# A minibinder for a plant EF-hand protein

The target is an EF-hand domain-containing protein from Pentapetalae: MDKVAQYERVFNHFDANGDGKISPLELQQCVRAIGGELSLTEAEVAVEHLDSDGDGLLCLDDFVKFVDGGREEEKVNDLKEAFNMYVMDDGCGFSCITPKSLKRMLSRLGESKSVDDCKVMISRFDLNGDGVLNFDEFKVMML

The starting binder has 63 residues: SPAEFEYLILRKGFFLVVKTYKLKLKHAKRQGASKKSYNKLHKRKKIETRKAFAKVFIFLLNN

Predicted complex (target, then binder):
């Protein structure tokens, strides 16, 4: 499935009335559903900023431009920032997510997972088989 | 499948969360927010980014 088709599925899920547009209220609901926070006033400002045709609603193209970042470089930088929050820099020669660092981060968020559970999860995306996630493998997982 | 769609929602939702907080920070700066208020929002962005990303990991661990 290509990237645009993926965003279209997400967009259509939150387009409650099926008119091909997302209102400020629907945008707020979308952010809340995935655990973020957005006030209605902030949603109205966001839609006003992003709304290419000036009707007070976001079309799919507006939504994709907002979420996908428009520039690949910005999207990669956002992923790198998140990746670095989970990194333990030992034993791999550069920054990687290890079963230990993942367990530690999930524990801080109240998830009780064993190191063995984290090893199994990491192995699903560990393309070079070194038991850790480098940034390239992390990108595959997220993209 | 419902699980495949949930995984898609969580991955794309991560980017949505990051982008909304970047917009919040940009808007706060334009409105002349105090240094304290701006720093609080920036700290909140880091927390929410970490949480959104963790949801992807938790989903994968459970599925």
């Amino acid at each position: 499935m290509d990237k645009v088709a993926q965003y279209e599925r997400v967009f259509n899920h939150f387009d409650a009335n099926g008119d091909g547009k997302i209102s400020p209220l629907e945008l707020q609901q979308c952010v809340r559903a995935i655990g973020g926070e957005l006030s209605l006033t902030e949603a109205e400002v966001a839609v006003e900023h992003l709304d290419s045709d000036g009707d007070g609603l976001l079309c799919l193209d507006d939504f994709v431009k907002f979420v996908d970042g428009g520039r690949e470089e910005e999207k990669v930088n956002d992923l790198k920032e998140a990746f670095n929050m989970y990194v333990m820099d030992d034993g791999c020669g550069f920054s990687c997510i290890t079963p230990k660092s993942l367990k530690r981060m999930l524990s801080r968020l109240g998830e009780s997972k064993s190191v063995d559970d984290c090893k199994v999860m990491i192995s699903r995306f560990d393309l070079n088989g070194d038991g850790v996630l480098n940034f390239d493998e992390f990108k595959v997982m997220m993209l | 499948s419902p699980a495949e769609f949930e995984y898609l929602i969580l991955r794309k939702g991560f980017f949505l969360v990051v982008k909304t907080y970047k917009l919040k920070l940009k808007h706060a700066k334009r409105q002349g927010a105090s240094k304290k208020s701006y720093n609080k929002l920036h700290k909140r962005k880091k927390i929410e980014t970490r949480k959104a990303f963790a949801k992807v990991f938790i989903f994968l661990l459970n599925n």

The binder lays two helices across the target. Helix 1 runs past target Val10, Ile34, Phe66 and Leu79, with acidic Glu42, Glu74 and Asp78 along the way. Helix 2 meets a largely nonpolar surface that includes target Tyr86, Met121, Phe138, Met141 and Met142. Every structure and effect described here is computed rather than measured.

Each candidate mutates the current lead, which at first is the starting binder.

1. Q: Which is predicted to bind more tightly, the R50Q candidate or the current lead? A: Neither; they look equivalent. On helix 2, Arg50 rests against target Tyr86 and Met105. Glutamine lies against Met85 and Met105 and keeps the backbone hydrogen bond to Tyr86, so the positive charge seems dispensable. The starting binder remains the lead.

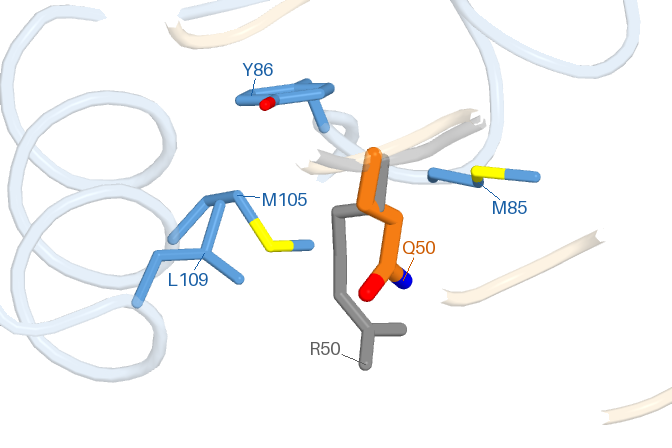
R50Q near target Met85, Tyr86 and Met105, with the old side chain gray, the new one orange and target residues blue. Each close-up shows one of several predicted models, with close polar atoms joined by dashes; a bond that most other predictions lack is treated as absent in the text.

2. Q: Does F53V push predicted affinity up or down? A: Up, by a large margin. Phe53 on helix 2 touches target Tyr86, Phe138, Met141 and Met142, whereas valine reaches only Tyr86 and Phe138. Nearby, binder Phe57 gains contact with target Leu133 and Phe138. The ring at position 53 may crowd this hydrophobic pocket, with a smaller side chain letting the helix settle. The gain comes even though binder Lys19 loses its salt bridges to target Glu74 and Asp78. F53V is carried forward.

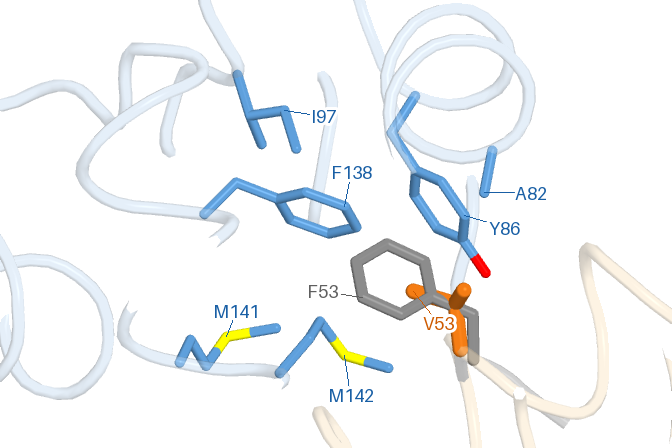
F53V among target Tyr86, Phe138, Met141 and Met142.

3. Q: Is modelled binding up, down or flat after K12E? A: Flat. Lys12 on helix 1 leans on target Tyr7. Glutamate keeps that contact, adds a hydrogen bond to the same tyrosine and forms a salt bridge with target Lys3. These polar bonds may only repay the cost of displacing water. The lead keeps lysine.

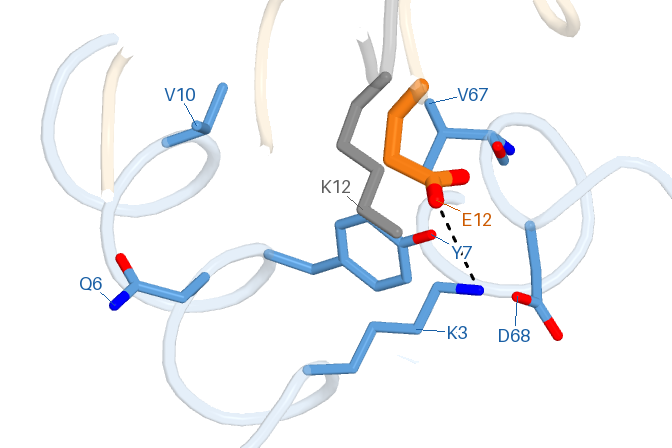
K12E beside target Lys3, Gln6 and Tyr7.

4. Q: How does K12G change predicted affinity? A: It probably leaves it unchanged. Lacking a side chain, glycine only grazes target Tyr7, Ile34 and Val67. Since both charge reversal and removal are tolerated, the lysine's contact with target Tyr7 appears to contribute little. The mutation is not kept.

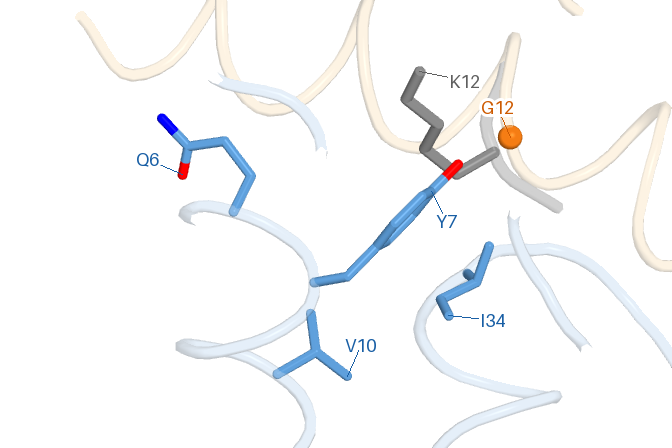
K12G with target Gln6, Tyr7, Val10 and Ile34.

5. Q: Could Y7I cost the binder some of its grip? A: No, the predicted grip stays as before. Binder Tyr7 on helix 1 hydrogen-bonds to the backbone of target Met141, while isoleucine makes no lasting contact. Binder Arg11 shifts its hydrogen bond from the backbone of target Leu143 to that of Met141, which may compensate. The lead is unchanged.

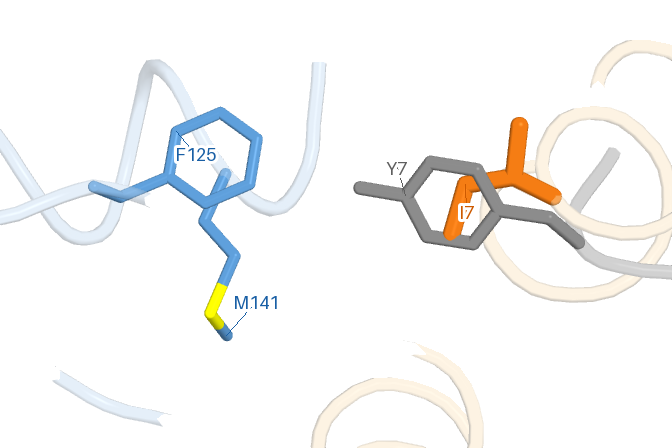
Y7I near target Phe125 and Met141.

6. Q: Does computed binding drop with N63Y? A: No, it holds steady. Asn63 is the binder's last residue, just beyond helix 2, and it only brushes target Arg124. Tyrosine does the same, apparently finding no surface on which to bury its ring. Asparagine stays.

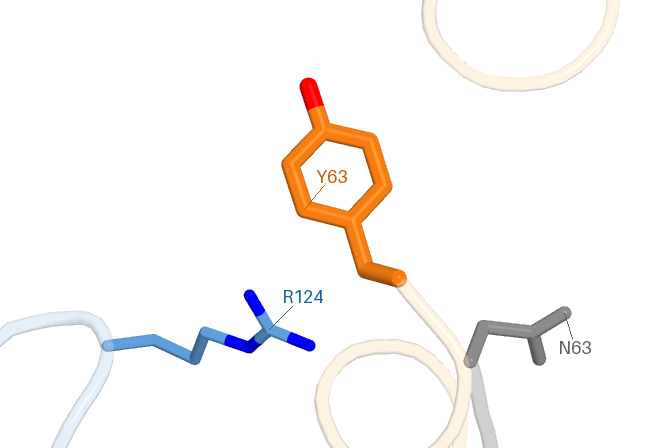
N63Y near target Arg124.

7. Q: Which should bind more tightly, the candidate with K12I and R44K or the current lead? A: Neither; they are predicted to be equivalent. Isoleucine extends the contact at position 12 from target Tyr7 to Gln6 and Val10. On helix 2, Lys44 preserves the arginine's salt bridge to target Glu37, as suits a swap that keeps the charge. Broader packing brings no evident benefit in this pair, and neither mutation is kept.

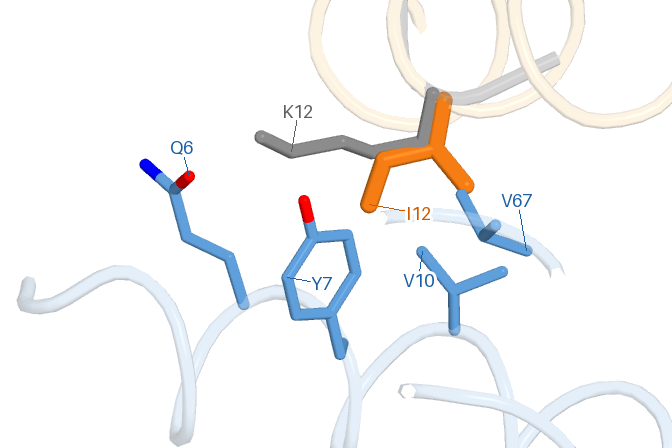
K12I against target Gln6, Tyr7 and Val10.

8. Q: Does N62A move predicted affinity up or down? A: Neither direction, it seems. Asn62, at the end of helix 2, hydrogen-bonds to target Lys113, and alanine has no stable contact. Water can probably replace a bond at the edge of the site at little cost. The lead stands.

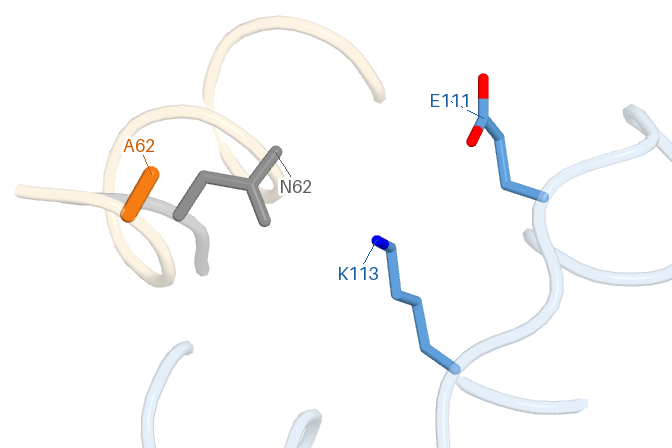
N62A near target Glu111 and Lys113.

9. Q: Up, down or flat: where does modelled binding go with K51W and L60I? A: Flat. Both sit on helix 2. Tryptophan keeps the lysine's contact with target Leu109 and also reaches Glu111. Isoleucine, like leucine, lies against target Met121, Phe125 and Met141 and retains the backbone hydrogen bond to Arg124. That patch seems to accept either aliphatic shape, though opposing effects of the two mutations cannot be excluded. Neither is adopted.

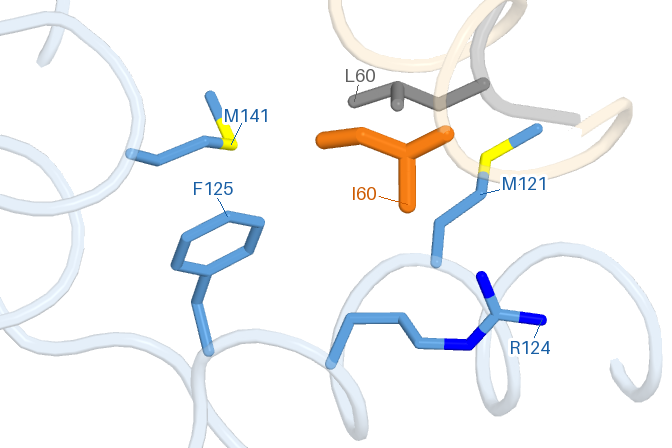
L60I among target Met121, Arg124, Phe125 and Met141.

10. Q: How do G13K and L23Y change predicted affinity? A: They probably leave it as it is. On helix 1, Gly13 hardly reaches target Ile34, and lysine there meets Gly35. Leu23 sits against target Ala46 and Phe66, whereas tyrosine lies against His49. The pair seems to exchange contacts for others of similar worth, and the lead stays.

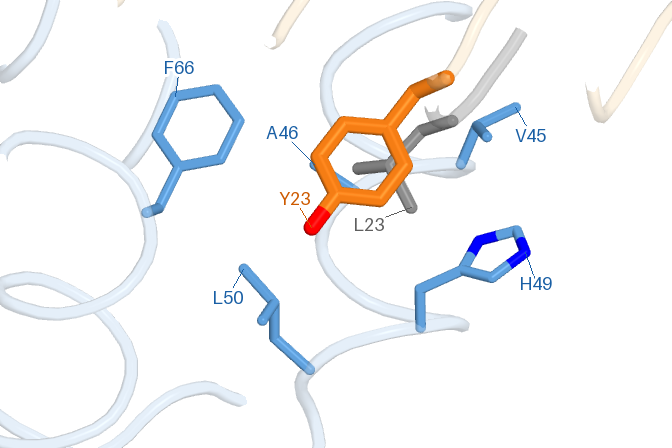
L23Y near target Ala46, His49 and Phe66.

11. Q: Could N63H loosen the binder's hold? A: No, the computed hold is much the same. Histidine, like asparagine and tyrosine, only skims target Arg124, and no other contact shifts. The chain end appears too peripheral to matter, and the lead retains Asn63.

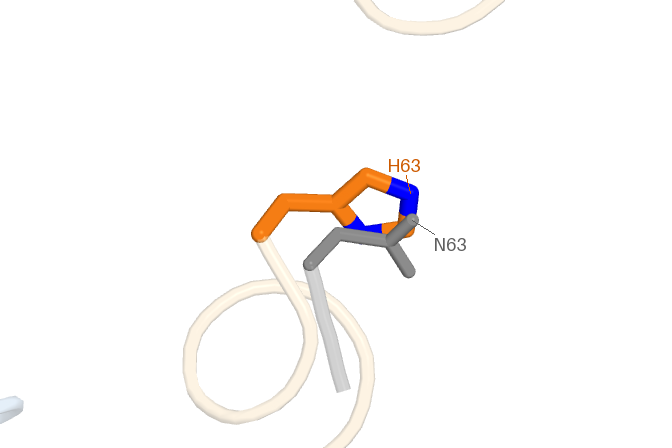
N63H, with no target residue close enough to be drawn.

12. Q: Does predicted binding fall in the Y7V candidate? A: No, it holds steady. Valine loses the tyrosine's hydrogen bond to the backbone of target Met141, and binder Arg11 again moves there from target Leu143. This echoes Y7I and suggests that the tyrosine's bond is replaceable. The mutation is not carried forward.

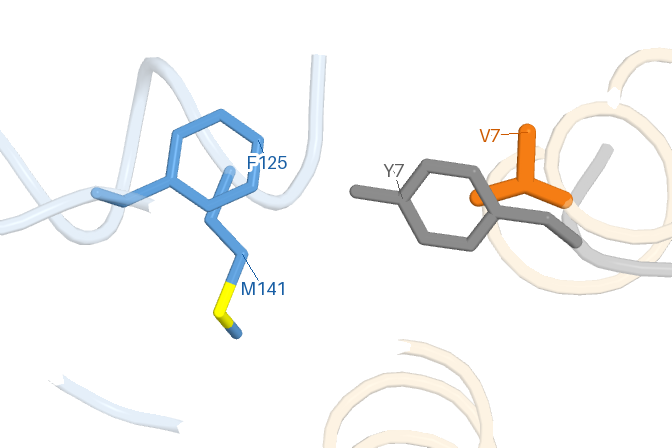
Y7V near target Phe125 and Met141.

13. Q: Which is expected to bind more tightly, the I58M candidate or the current lead? A: Neither; they look alike. Ile58 on helix 2 touches target Leu106 and Glu111. The longer, more flexible methionine rests on target Lys113 instead, apparently an even trade. Isoleucine stays.

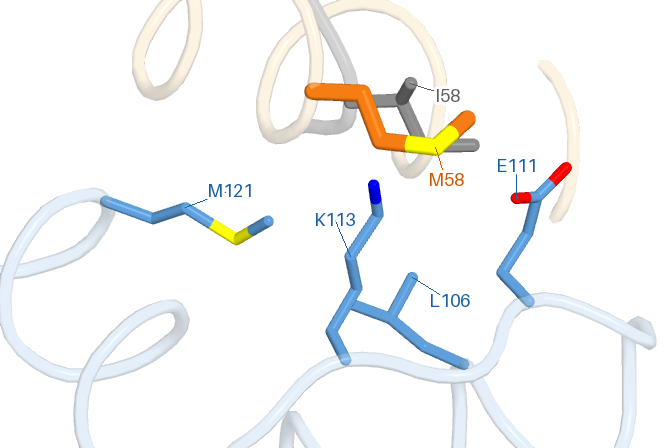
I58M among target Leu106, Glu111 and Lys113.

14. Q: Does K24L push predicted affinity up or down? A: Up. Lys24 on helix 1 forms a salt bridge with target Glu42, touches Leu38 and hydrogen-bonds to the backbone of Glu37. Leucine gives up the polar bonds and fits against target Glu42 and Val45. Along the same helix, binder Ile9 gains target Phe14, and binder Leu16 shifts from target Val31 and Ile34 to Leu27. Leucine favors helices and is cheaper to bury than a charge, which may outweigh the lost bonds. K24L joins the lead.

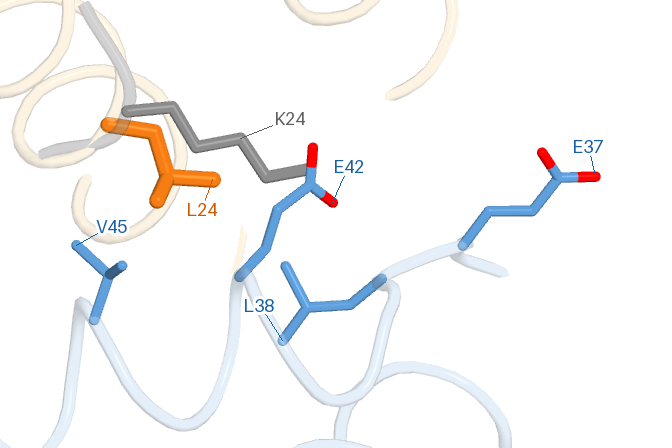
K24L beside target Glu37, Leu38, Glu42 and Val45.

15. Q: Is computed binding up, down or flat after E48A and R50Q? A: Up. Glu48 on helix 2 presses against the target loop at Gly36 and Glu37, bonding to the latter's backbone, while alanine just grazes Gly35 and Gly36. Gln50 trades packing on target Tyr86 for Met105 but keeps the backbone hydrogen bond. Binder Arg44 now bonds to the backbone of target Glu37. Removing a negative charge beside that glutamate plausibly helps. However, E48A is not tested alone, and R50Q was neutral in a different background, so the credit belongs to the pair. Both are carried forward.

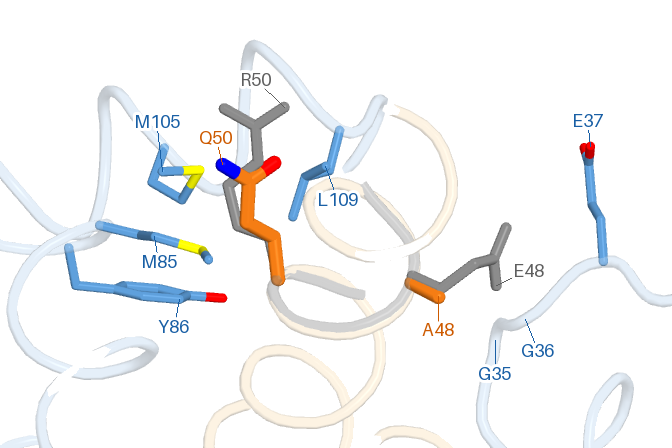
E48A and R50Q with target Gly36, Glu37, Met85, Tyr86 and Met105.

16. Q: How do K12I and T20I alter modelled affinity? A: Probably not at all. Ile12 touches target Tyr7 and Val10, just as lysine does in this lead. Further along helix 1, Ile20 keeps the threonine's contacts with target Leu38 and Phe66 and adds Leu27. Isoleucine looks suited to these nonpolar neighbors, so the contacts do not explain the lack of gain. Neither mutation is kept.

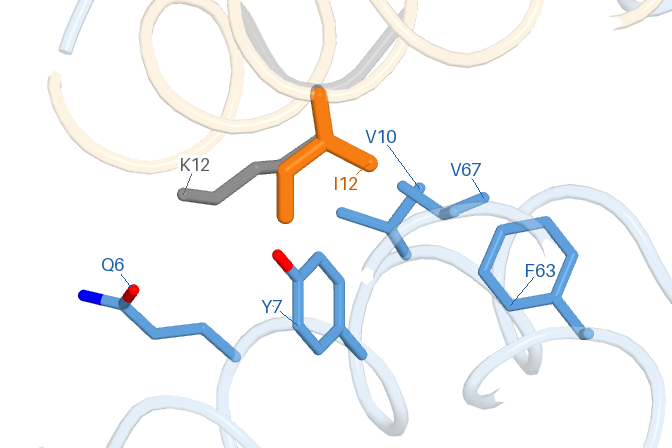
K12I near target Tyr7, Val10, Phe63 and Val67.

17. Q: Could F5Y cost the binder some grip? A: No, the predicted grip is unchanged. Near the start of helix 1, either ring lies against target Arg9 and His13. Tyrosine adds a hydrogen bond to His13, perhaps worth no more than a bond to water. The lead keeps phenylalanine.

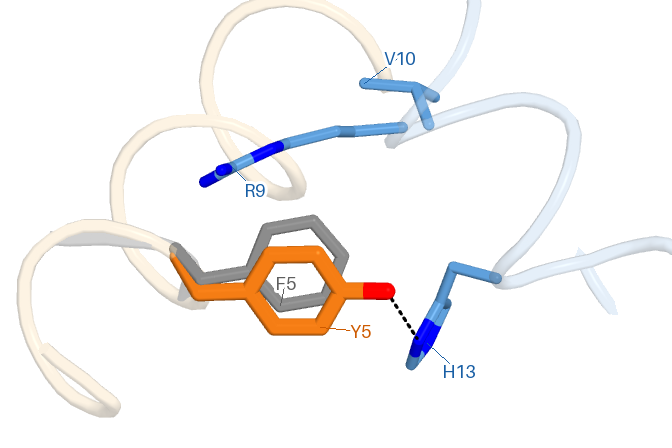
F5Y against target Arg9, Val10 and His13.

18. Q: Does computed binding drop with L8S and R11Q? A: No, it holds steady. Leu8 on helix 1 covers target Gln6 and Val10, while serine scarcely reaches Val10. Gln11 keeps the arginine's contact with target Met142 but hydrogen-bonds to the backbone of Met141 instead of Leu143. This end of the helix again seems tolerant, and the lead is unchanged.

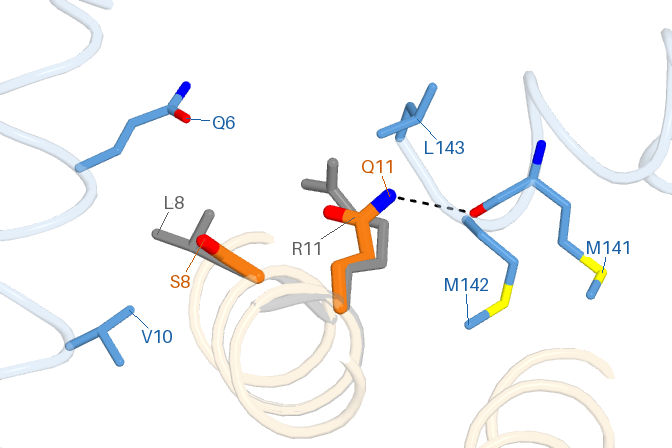
L8S and R11Q with target Gln6, Val10, Met141, Met142 and Leu143.

The best design is candidate 15, which carries K24L, E48A, R50Q and F53V and is predicted to bind far better than the start, with a confidently modelled interface: SPAEFEYLILRKGFFLVVKTYKLLLKHAKRQGASKKSYNKLHKRKKIATQKAVAKVFIFLLNN

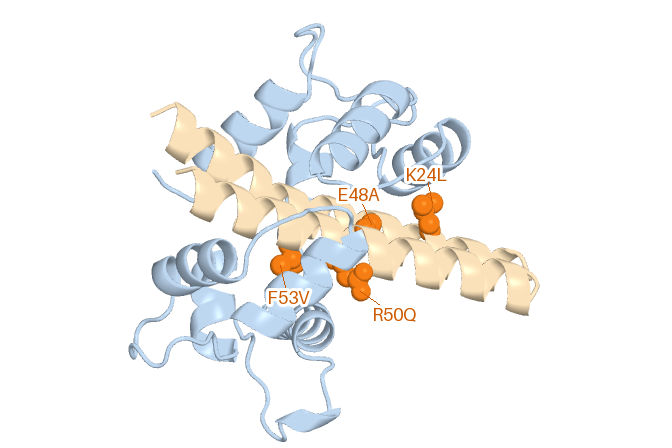
The final complex, with the target pale blue, the binder pale orange and the side chains that differ from the start as orange spheres.

The predictions favor a hydrophobic face on each binder helix. On helix 1, Phe14 and Phe15 gather around target Leu79, while binder Leu16, Thr20 and Leu23 surround target Phe66. On helix 2, Val53, Val56, Phe57, Leu60 and Leu61 cover the surface formed by target Tyr86, Met121, Phe138 and Met141. Binder Lys19, Lys22 and Lys45 complement the acidic stretch of target Glu74, Asp78 and Glu81. Most of these positions are never mutated, so their importance is inferred from contacts alone.

The clearest preference is for compact valine over bulky phenylalanine at binder position 53. The predictions also favor nonpolar leucine at 24, and small alanine at 48 together with neutral glutamine at 50. Binder positions 5, 7, 8, 11, 12, 62 and 63 tolerate the substitutions tried, and added hydrogen bonds or salt bridges there bring no predicted gain. The features to avoid appear to be an oversized side chain beside target Tyr86 and Phe138, a lysine where leucine can reach target Val45, and possibly an acidic residue against target Glu37.